Designing a minibinder against a GntR C-terminal domain-containing protein

The target is a GntR C-terminal domain-containing protein from Alphaproteobacteria.

Target sequence: MRARIILEPPISAVAAVSAGSQDVALLRELALRSREATDWAEYEAADDAFHKALAAVTGNHLLMAVLGMLSTVRGRAQWQRGHDAAFSKARKREYALRQGDVHLAIVDAVANKNGVLASETMRQHLAYIDHLFSA

Starting binder sequence: SPLTAAEIIRRQQREADRQLERLLRRKRRAGDPQAERAVRDLIRAVRRLFRELAEILDRREAAGEDGSFEAVLAAA

Backbone model:
């Protein structure tokens, strides 16, 4: 989690000052897809694609690869905790809706060229996830 | 002389820095101080991450543990 907290807030700020209209459209589609996901596989795929798409706006292929590896590791941990914690369908849906809403808030900040808000929203997002899945 | 795993990781960091420096020059040329600041902050974050990865790698090698980039990154 630390690597994501170090990288993704400043990545979001750079995305806000670099994104074009097609970048914003893709990010919004992925945020909605994560929000509307009906199972963990669908959610994980959309979440991974969202964070990769955000990094891709920077044009830096190493950051994209790093985030891909970090998302895969995080997705496995969340999947395992979901089975071990016996997450109900309602709790998993609530989680997807909450995370999708945060993704949409990041997209709005990017669309408005607000790098500070994009970075801070991402930081709060990752802090919540870190708190929720810490033992 | 052979390259250490830490030196290989630092070479990857330098390549990421070069790409971000090019982006910084574009934003500076555009006269956008907010964009310049955002890119500088990302450069600092990348440098911080790779410094921490090198420290984790050093600890894992001293302990006889897996020093792959994936293993070091997962520990970060």
């Amino acid at each position: 989690m630390r690597a994501r907290i170090i990288l993704e807030p400043p990545i979001s700020a750079v995305a806000a000052v670099s994104a074009g209209s097609q970048d914003v459209a893709l990010l919004r589609e992925l945020a909605l897809r994560s929000r509307e996901a009906t199972d963990w596989a669908e959610y994980e795929a959309a979440d991974d694609a969202f964070h990769k798409a955000l990094a891709a706006v920077t044009g830096n292929h190493l950051l994209m690869a790093v985030l891909g590896m970090l998302s895969t590791v995080r997705g496995r941990a969340q999947w395992q905790r979901g089975h071990d914690a016996a997450f109900s369908k309602a709790r998993k849906r609530e989680y997807a809706l909450r995370q999708g809403d945060v993704h949409l808030a990041i997209v709005d900040a990017v669309a408005n060229k607000n790098g500070v808000l994009a970075s801070e929203t991402m930081r709060q997002h990752l802090a919540y996830i870190d708190h929720l899945f810490s033992a | 002389s052979p390259l250490t795993a830490a030196e290989i990781i630092r070479r990857q960091q330098r390549e990421a820095d070069r790409q971000l420096e090019r982006l910084l020059r574009r934003k500076r040329r555009a006269g956008d101080p907010q964009a310049e600041r955002a890119v500088r902050d990302l450069i600092r974050a990348v440098r911080r991450l790779f410094r921490e990865l090198a420290e984790i790698l050093d600890r894992r090698e001293a302990a006889g543990e897996d020093g792959s980039f994936e293993a070091v990154l997962a520990a970060a």

All structures and binding effects described here are computed, and none has been measured.

Q: What do the binder substitutions Q12W, A45V, F50M and L73M do together?

A: They give a large predicted loss against the starting design, which remains the running best. Originally, binder A45 rests on target I6 and P10, L73 meets target V66, M69 and L70, and Q12 and F50 graze target L62. The variant has no reliable placement, so no single substitution can be blamed.

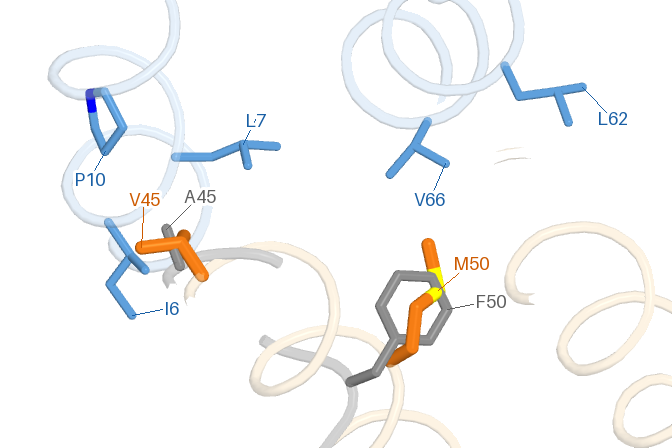
A45V and F50M near target I6, P10 and L62, with old side chains gray, new ones orange and target residues blue. In every panel, a dashed line is a polar contact in that particular model; the text counts only contacts that most of the models share.

Q: How does L20F, in the binder's first helix, fare?

A: It ranks far lower. Leucine only brushes target N60, whereas phenylalanine lies against both N60 and L63. The added contact does not explain the loss, though the ring may be too bulky here.

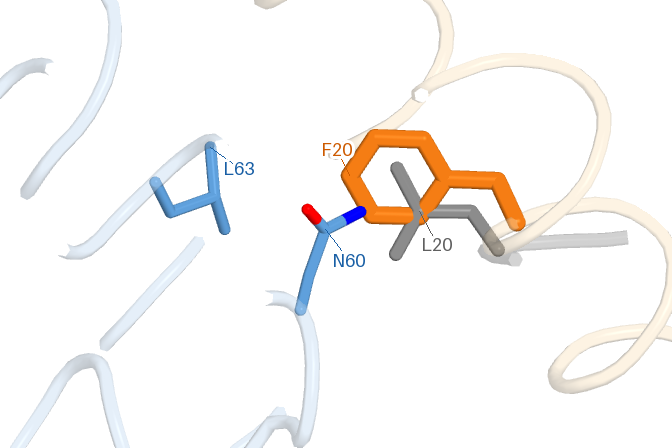
L20F beside target N60 and L63.

Q: What happens with L49R and E52M in the second helix?

A: The pair is predicted to impair binding severely and leaves the pose uncertain. Binder L49 had nestled against target A3 and L7, and E52 had formed a salt bridge with target R2. A charge in a nonpolar patch could be costly, as could the missing bridge.

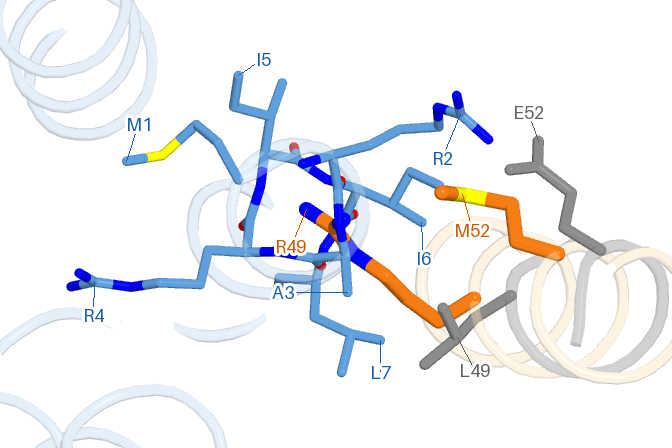
L49R and E52M laid onto the earlier design's pose, along target M1 through L7.

Q: What is the effect of V39M?

A: It is expected to reduce affinity. Valine sits against target V14, which methionine scarcely reaches, and binder K27 loses its hydrogen bond to the target V17 backbone. The compact, branched side chain seems to fit better.

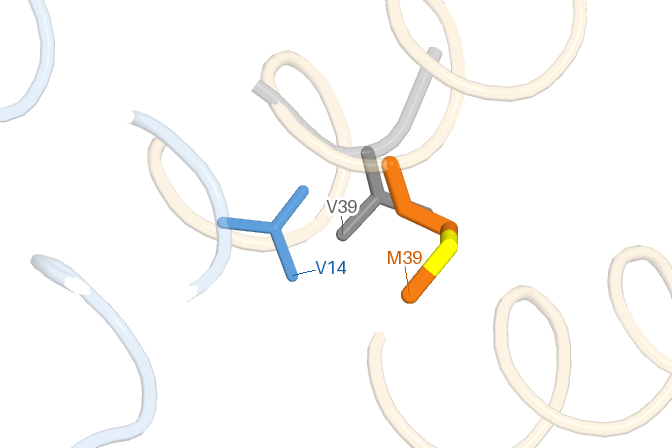
V39M next to target V14.

Q: How do Q34W and R48F compare with the running best?

A: They rank much lower, with no dependable pose. Binder Q34 had hydrogen-bonded to the target K113 backbone, and R48 had leaned on target I6. Both polar side chains become bulky aromatics, and their effects cannot be separated.

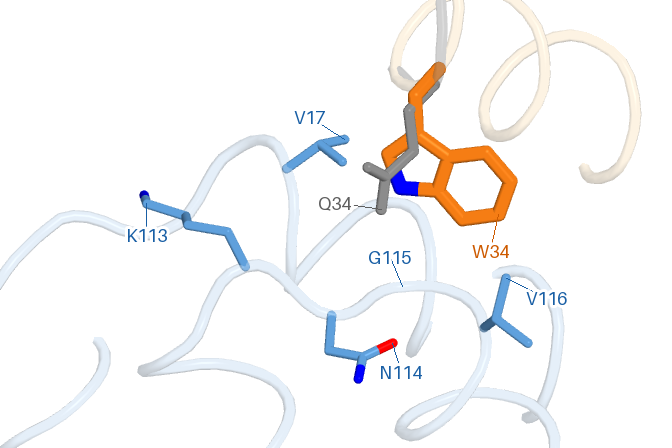
Q34W near target V17 and K113 through V116.

Q: What does L42Y do?

A: The predicted loss is large, and the binder no longer docks convincingly. Binder L42 sits among target P10, I11, V14 and L63. This nonpolar pocket probably suits tyrosine's hydroxyl poorly, since a buried polar group needs a hydrogen-bonding partner.

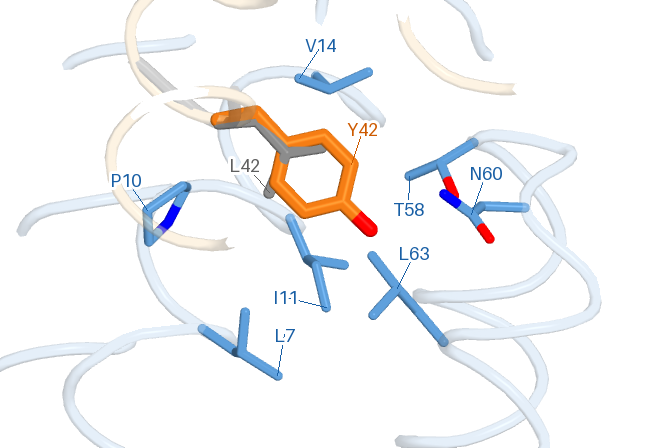
L42Y among target P10, I11, V14 and L63.

Q: What follows from A38I and L49F?

A: They bring a predicted gain and are carried forward as the running best. Binder I38 keeps alanine's contacts with target A13 and V14 and adds V17, while F49 keeps target A3 and L7 and adds V66. Binder K27 also settles against target V17, and V46 against target L63. The larger hydrophobic side chains likely fill spare room, though neither can be credited alone.

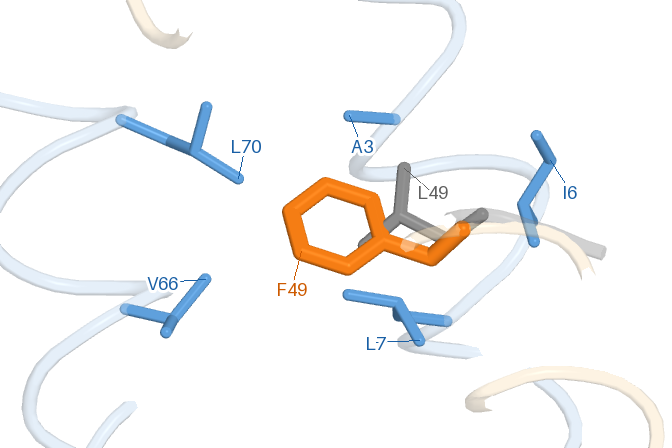
L49F with target A3, L7 and V66.

Q: How does L73I, in the third helix, fare?

A: Its rank is essentially unchanged, so leucine stays. In the running best, binder L73 touches target M69 and L70, whereas isoleucine reaches only M69. Giving up L70 has little apparent cost.

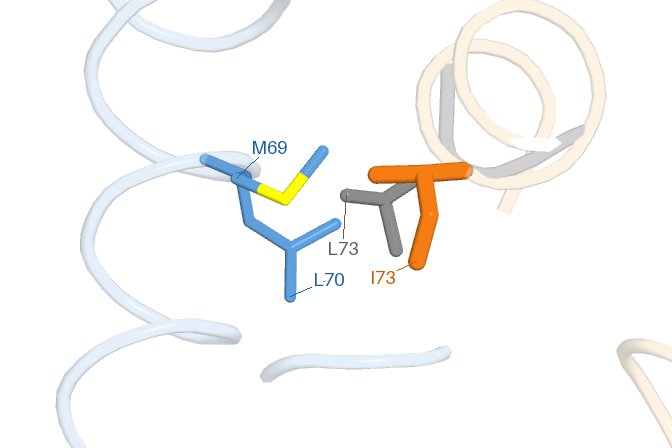
L73I beside target M69 and L70.

Q: What about L73M on its own?

A: It is predicted to boost binding and joins the running best. Methionine retains target M69 and L70 and also reaches V66, perhaps because its long, flexible chain follows the surface better than leucine or isoleucine. This suggests that the first trial's loss came from its other substitutions.

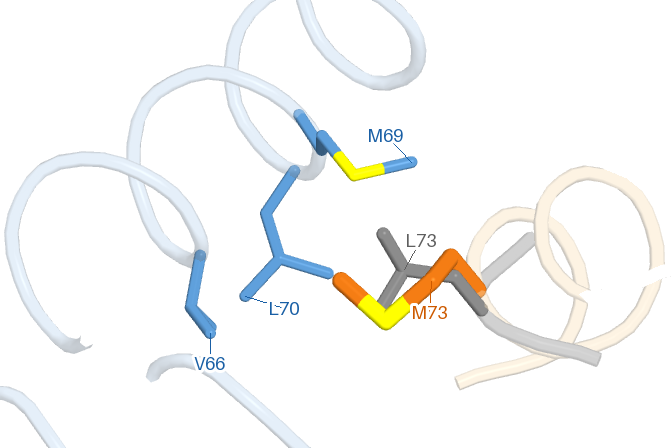
L73M with target V66, M69 and L70.

Q: What do V39M, A45M, F50V and E70L do together?

A: They are expected to reduce affinity sharply, and no clear pose emerges. Binder V39, F50 and E70 had only grazed target V14, L62 and M69, respectively, while A45 lay against target I6 and P10. V39M already ranked lower alone, and methionine at 45 may add crowding.

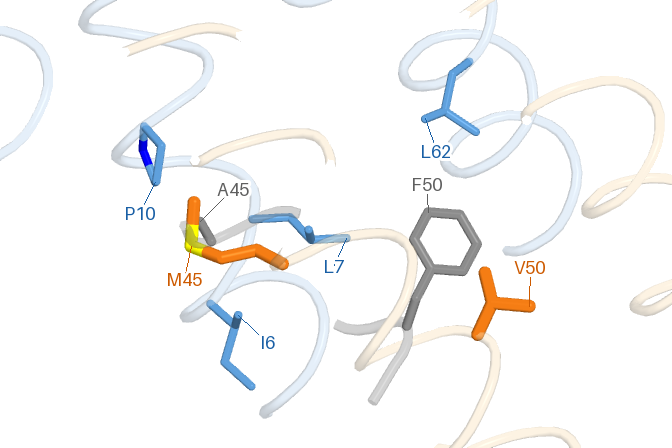
A45M and F50V near target I6, P10 and L62.

Q: What is the result of Q19E with A45Y?

A: The variant ranks far lower and cannot be placed reliably. Binder Q19 had rested on target N60 and hydrogen-bonded to the H61 backbone. Glutamate adds a charge and cannot donate a hydrogen bond, while tyrosine may not fit where A45 meets target I6 and P10. Either could be responsible.

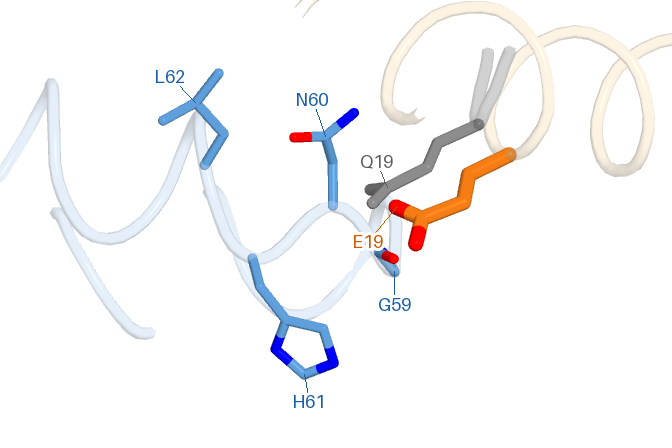
Q19E beside target G59, N60, H61 and L62.

Q: How do A45F, F49T, E52Y and A76W fare?

A: A heavy predicted loss results, with the pose unresolved. The set removes the binder ring that contacted target A3, L7 and V66, along with the charge paired with target R2. It also adds bulk at A45 and at the terminal A76, which had skimmed target M1, R2, A3 and L70. Every enlargement of A45 has accompanied a large predicted loss, but never as a lone substitution.

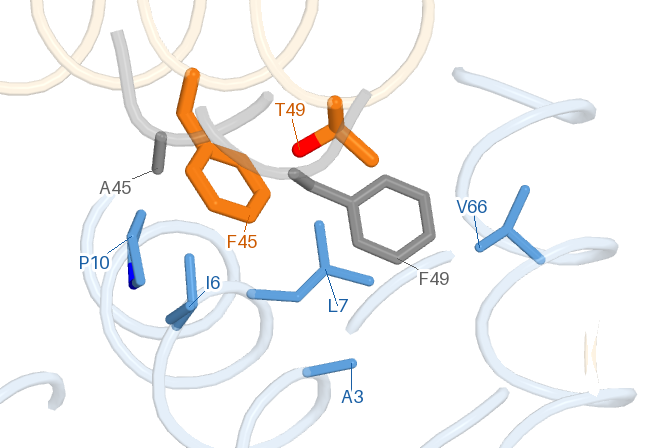
F49T and A45F near target A3, I6, L7, P10 and V66.

Q: What happens with V46W and M73I?

A: They are predicted to diminish binding greatly. Binder V46 touches target L63, and tryptophan extends this to L7, L62 and V66. However, I73 gives up target V66 and L70, and binder A74 leaves target V73. Isoleucine probably forfeits methionine's advantage, and the large ring may also push the surfaces apart.

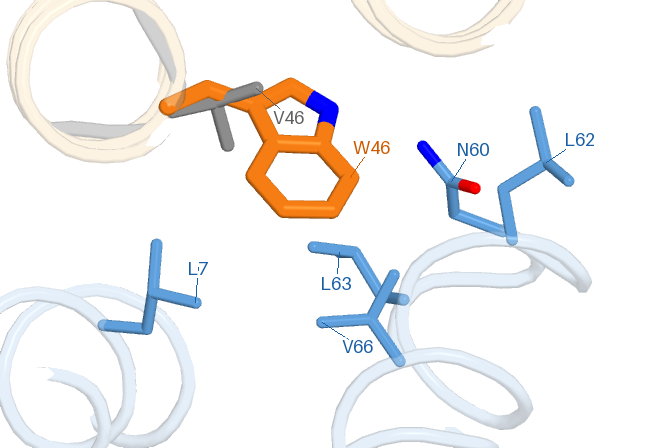
V46W among target L7, L62, L63 and V66.

Q: What do L20A, E21Q, R48A and E52H do together?

A: They are expected to enhance affinity, and all enter the running best. Binder R48 had touched target I6 but placed a positive charge near target R2. Alanine removes that charge and only brushes I6, while H52 trades glutamate's salt bridge for packing against R2 and I6. Binder position 20 still just grazes target N60, and 21 makes no lasting contact. Relief of repulsion is a plausible cause, though no trial isolates it.

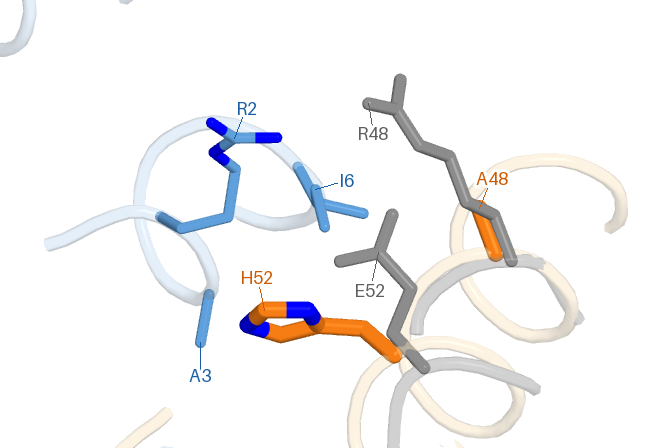
E52H and R48A near target R2, A3 and I6.

Q: What is the effect of V39N?

A: It ranks much lower. Valine and asparagine both make only marginal contact with target V14, but binder Q19 loses its hydrogen bond to the target H61 backbone. As with methionine, a distant bond disappears, hinting that valine helps position the binder's helices.

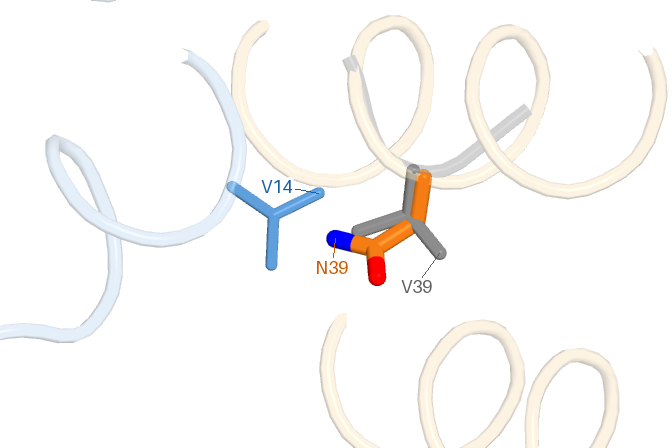
V39N next to target V14.

Q: How do L42F and E70D fare?

A: Predicted binding stays about level, and neither is kept. Binder F42 retains target P10, I11, V14 and L63 and adds T58, but D70 draws back from target M69 and binder V46 loses target L63. These changes may offset each other. The pocket seems to accept a ring, which points to the hydroxyl as tyrosine's problem, although the surrounding design has since changed.

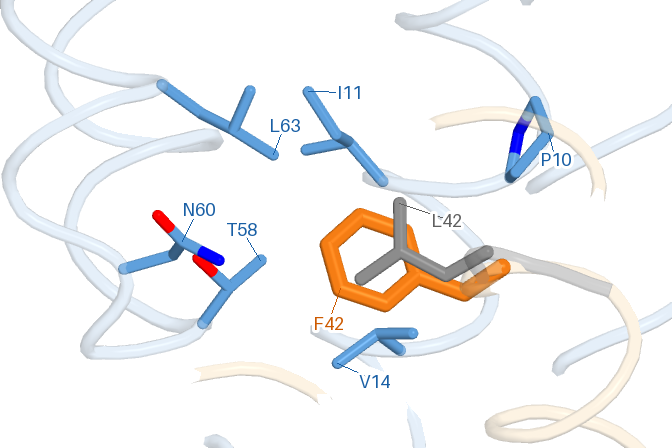
L42F among target P10, I11, V14, T58 and L63.

Q: What does F49Y do?

A: It makes no appreciable difference to the ranking, so phenylalanine stays. Both rings contact target A3, L7 and V66. The hydroxyl appears tolerated here, perhaps because it can point toward solvent.

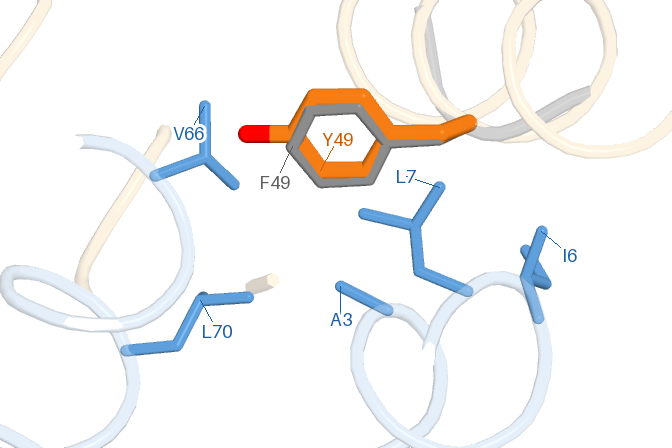
F49Y with target A3, L7 and V66.

The best design overall carries L20A, E21Q, A38I, R48A, L49F, E52H and L73M. It ranks far higher than the start, and its interface is predicted with confidence.

Final binder sequence: SPLTAAEIIRRQQREADRQAQRLLRRKRRAGDPQAERIVRDLIRAVRAFFRHLAEILDRREAAGEDGSFEAVMAAA

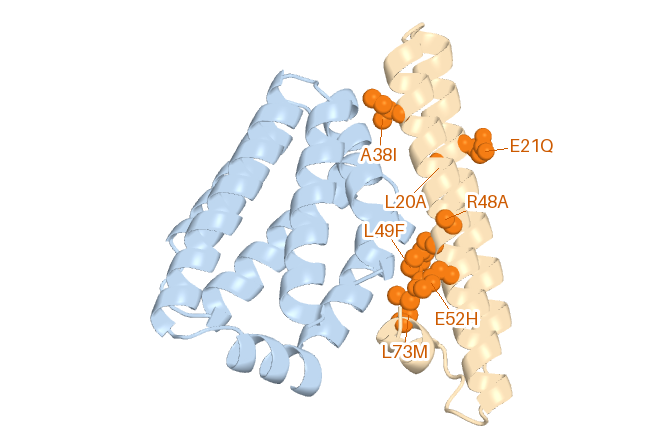
The final complex, with the target pale blue, the binder pale orange and side chains that differ from the start as orange spheres.

The predictions favor a closely fitted hydrophobic face on the binder's second helix. That means isoleucine at 38 against target A13, V14 and V17, leucine or possibly phenylalanine at 42 in the pocket of target P10, I11, V14 and L63, and an aromatic ring at 49 over target A3, L7 and V66. Alanine at 45 and valine at 39 and 46 are best retained. On the third helix, methionine is preferred at 73, beside target M69 and L70.

At the edges, the favored design keeps binder A16, Q19 and K27 hydrogen-bonded to target N60, H61 and V17, respectively. Near target R2 it has alanine at 48 and histidine at 52, and needs no salt bridge there. The predictions argue against phenylalanine at 20, methionine or asparagine at 39 and tyrosine at 42. Less certainly, they disfavor added bulk at 45 or 46 and arginine or threonine at 49.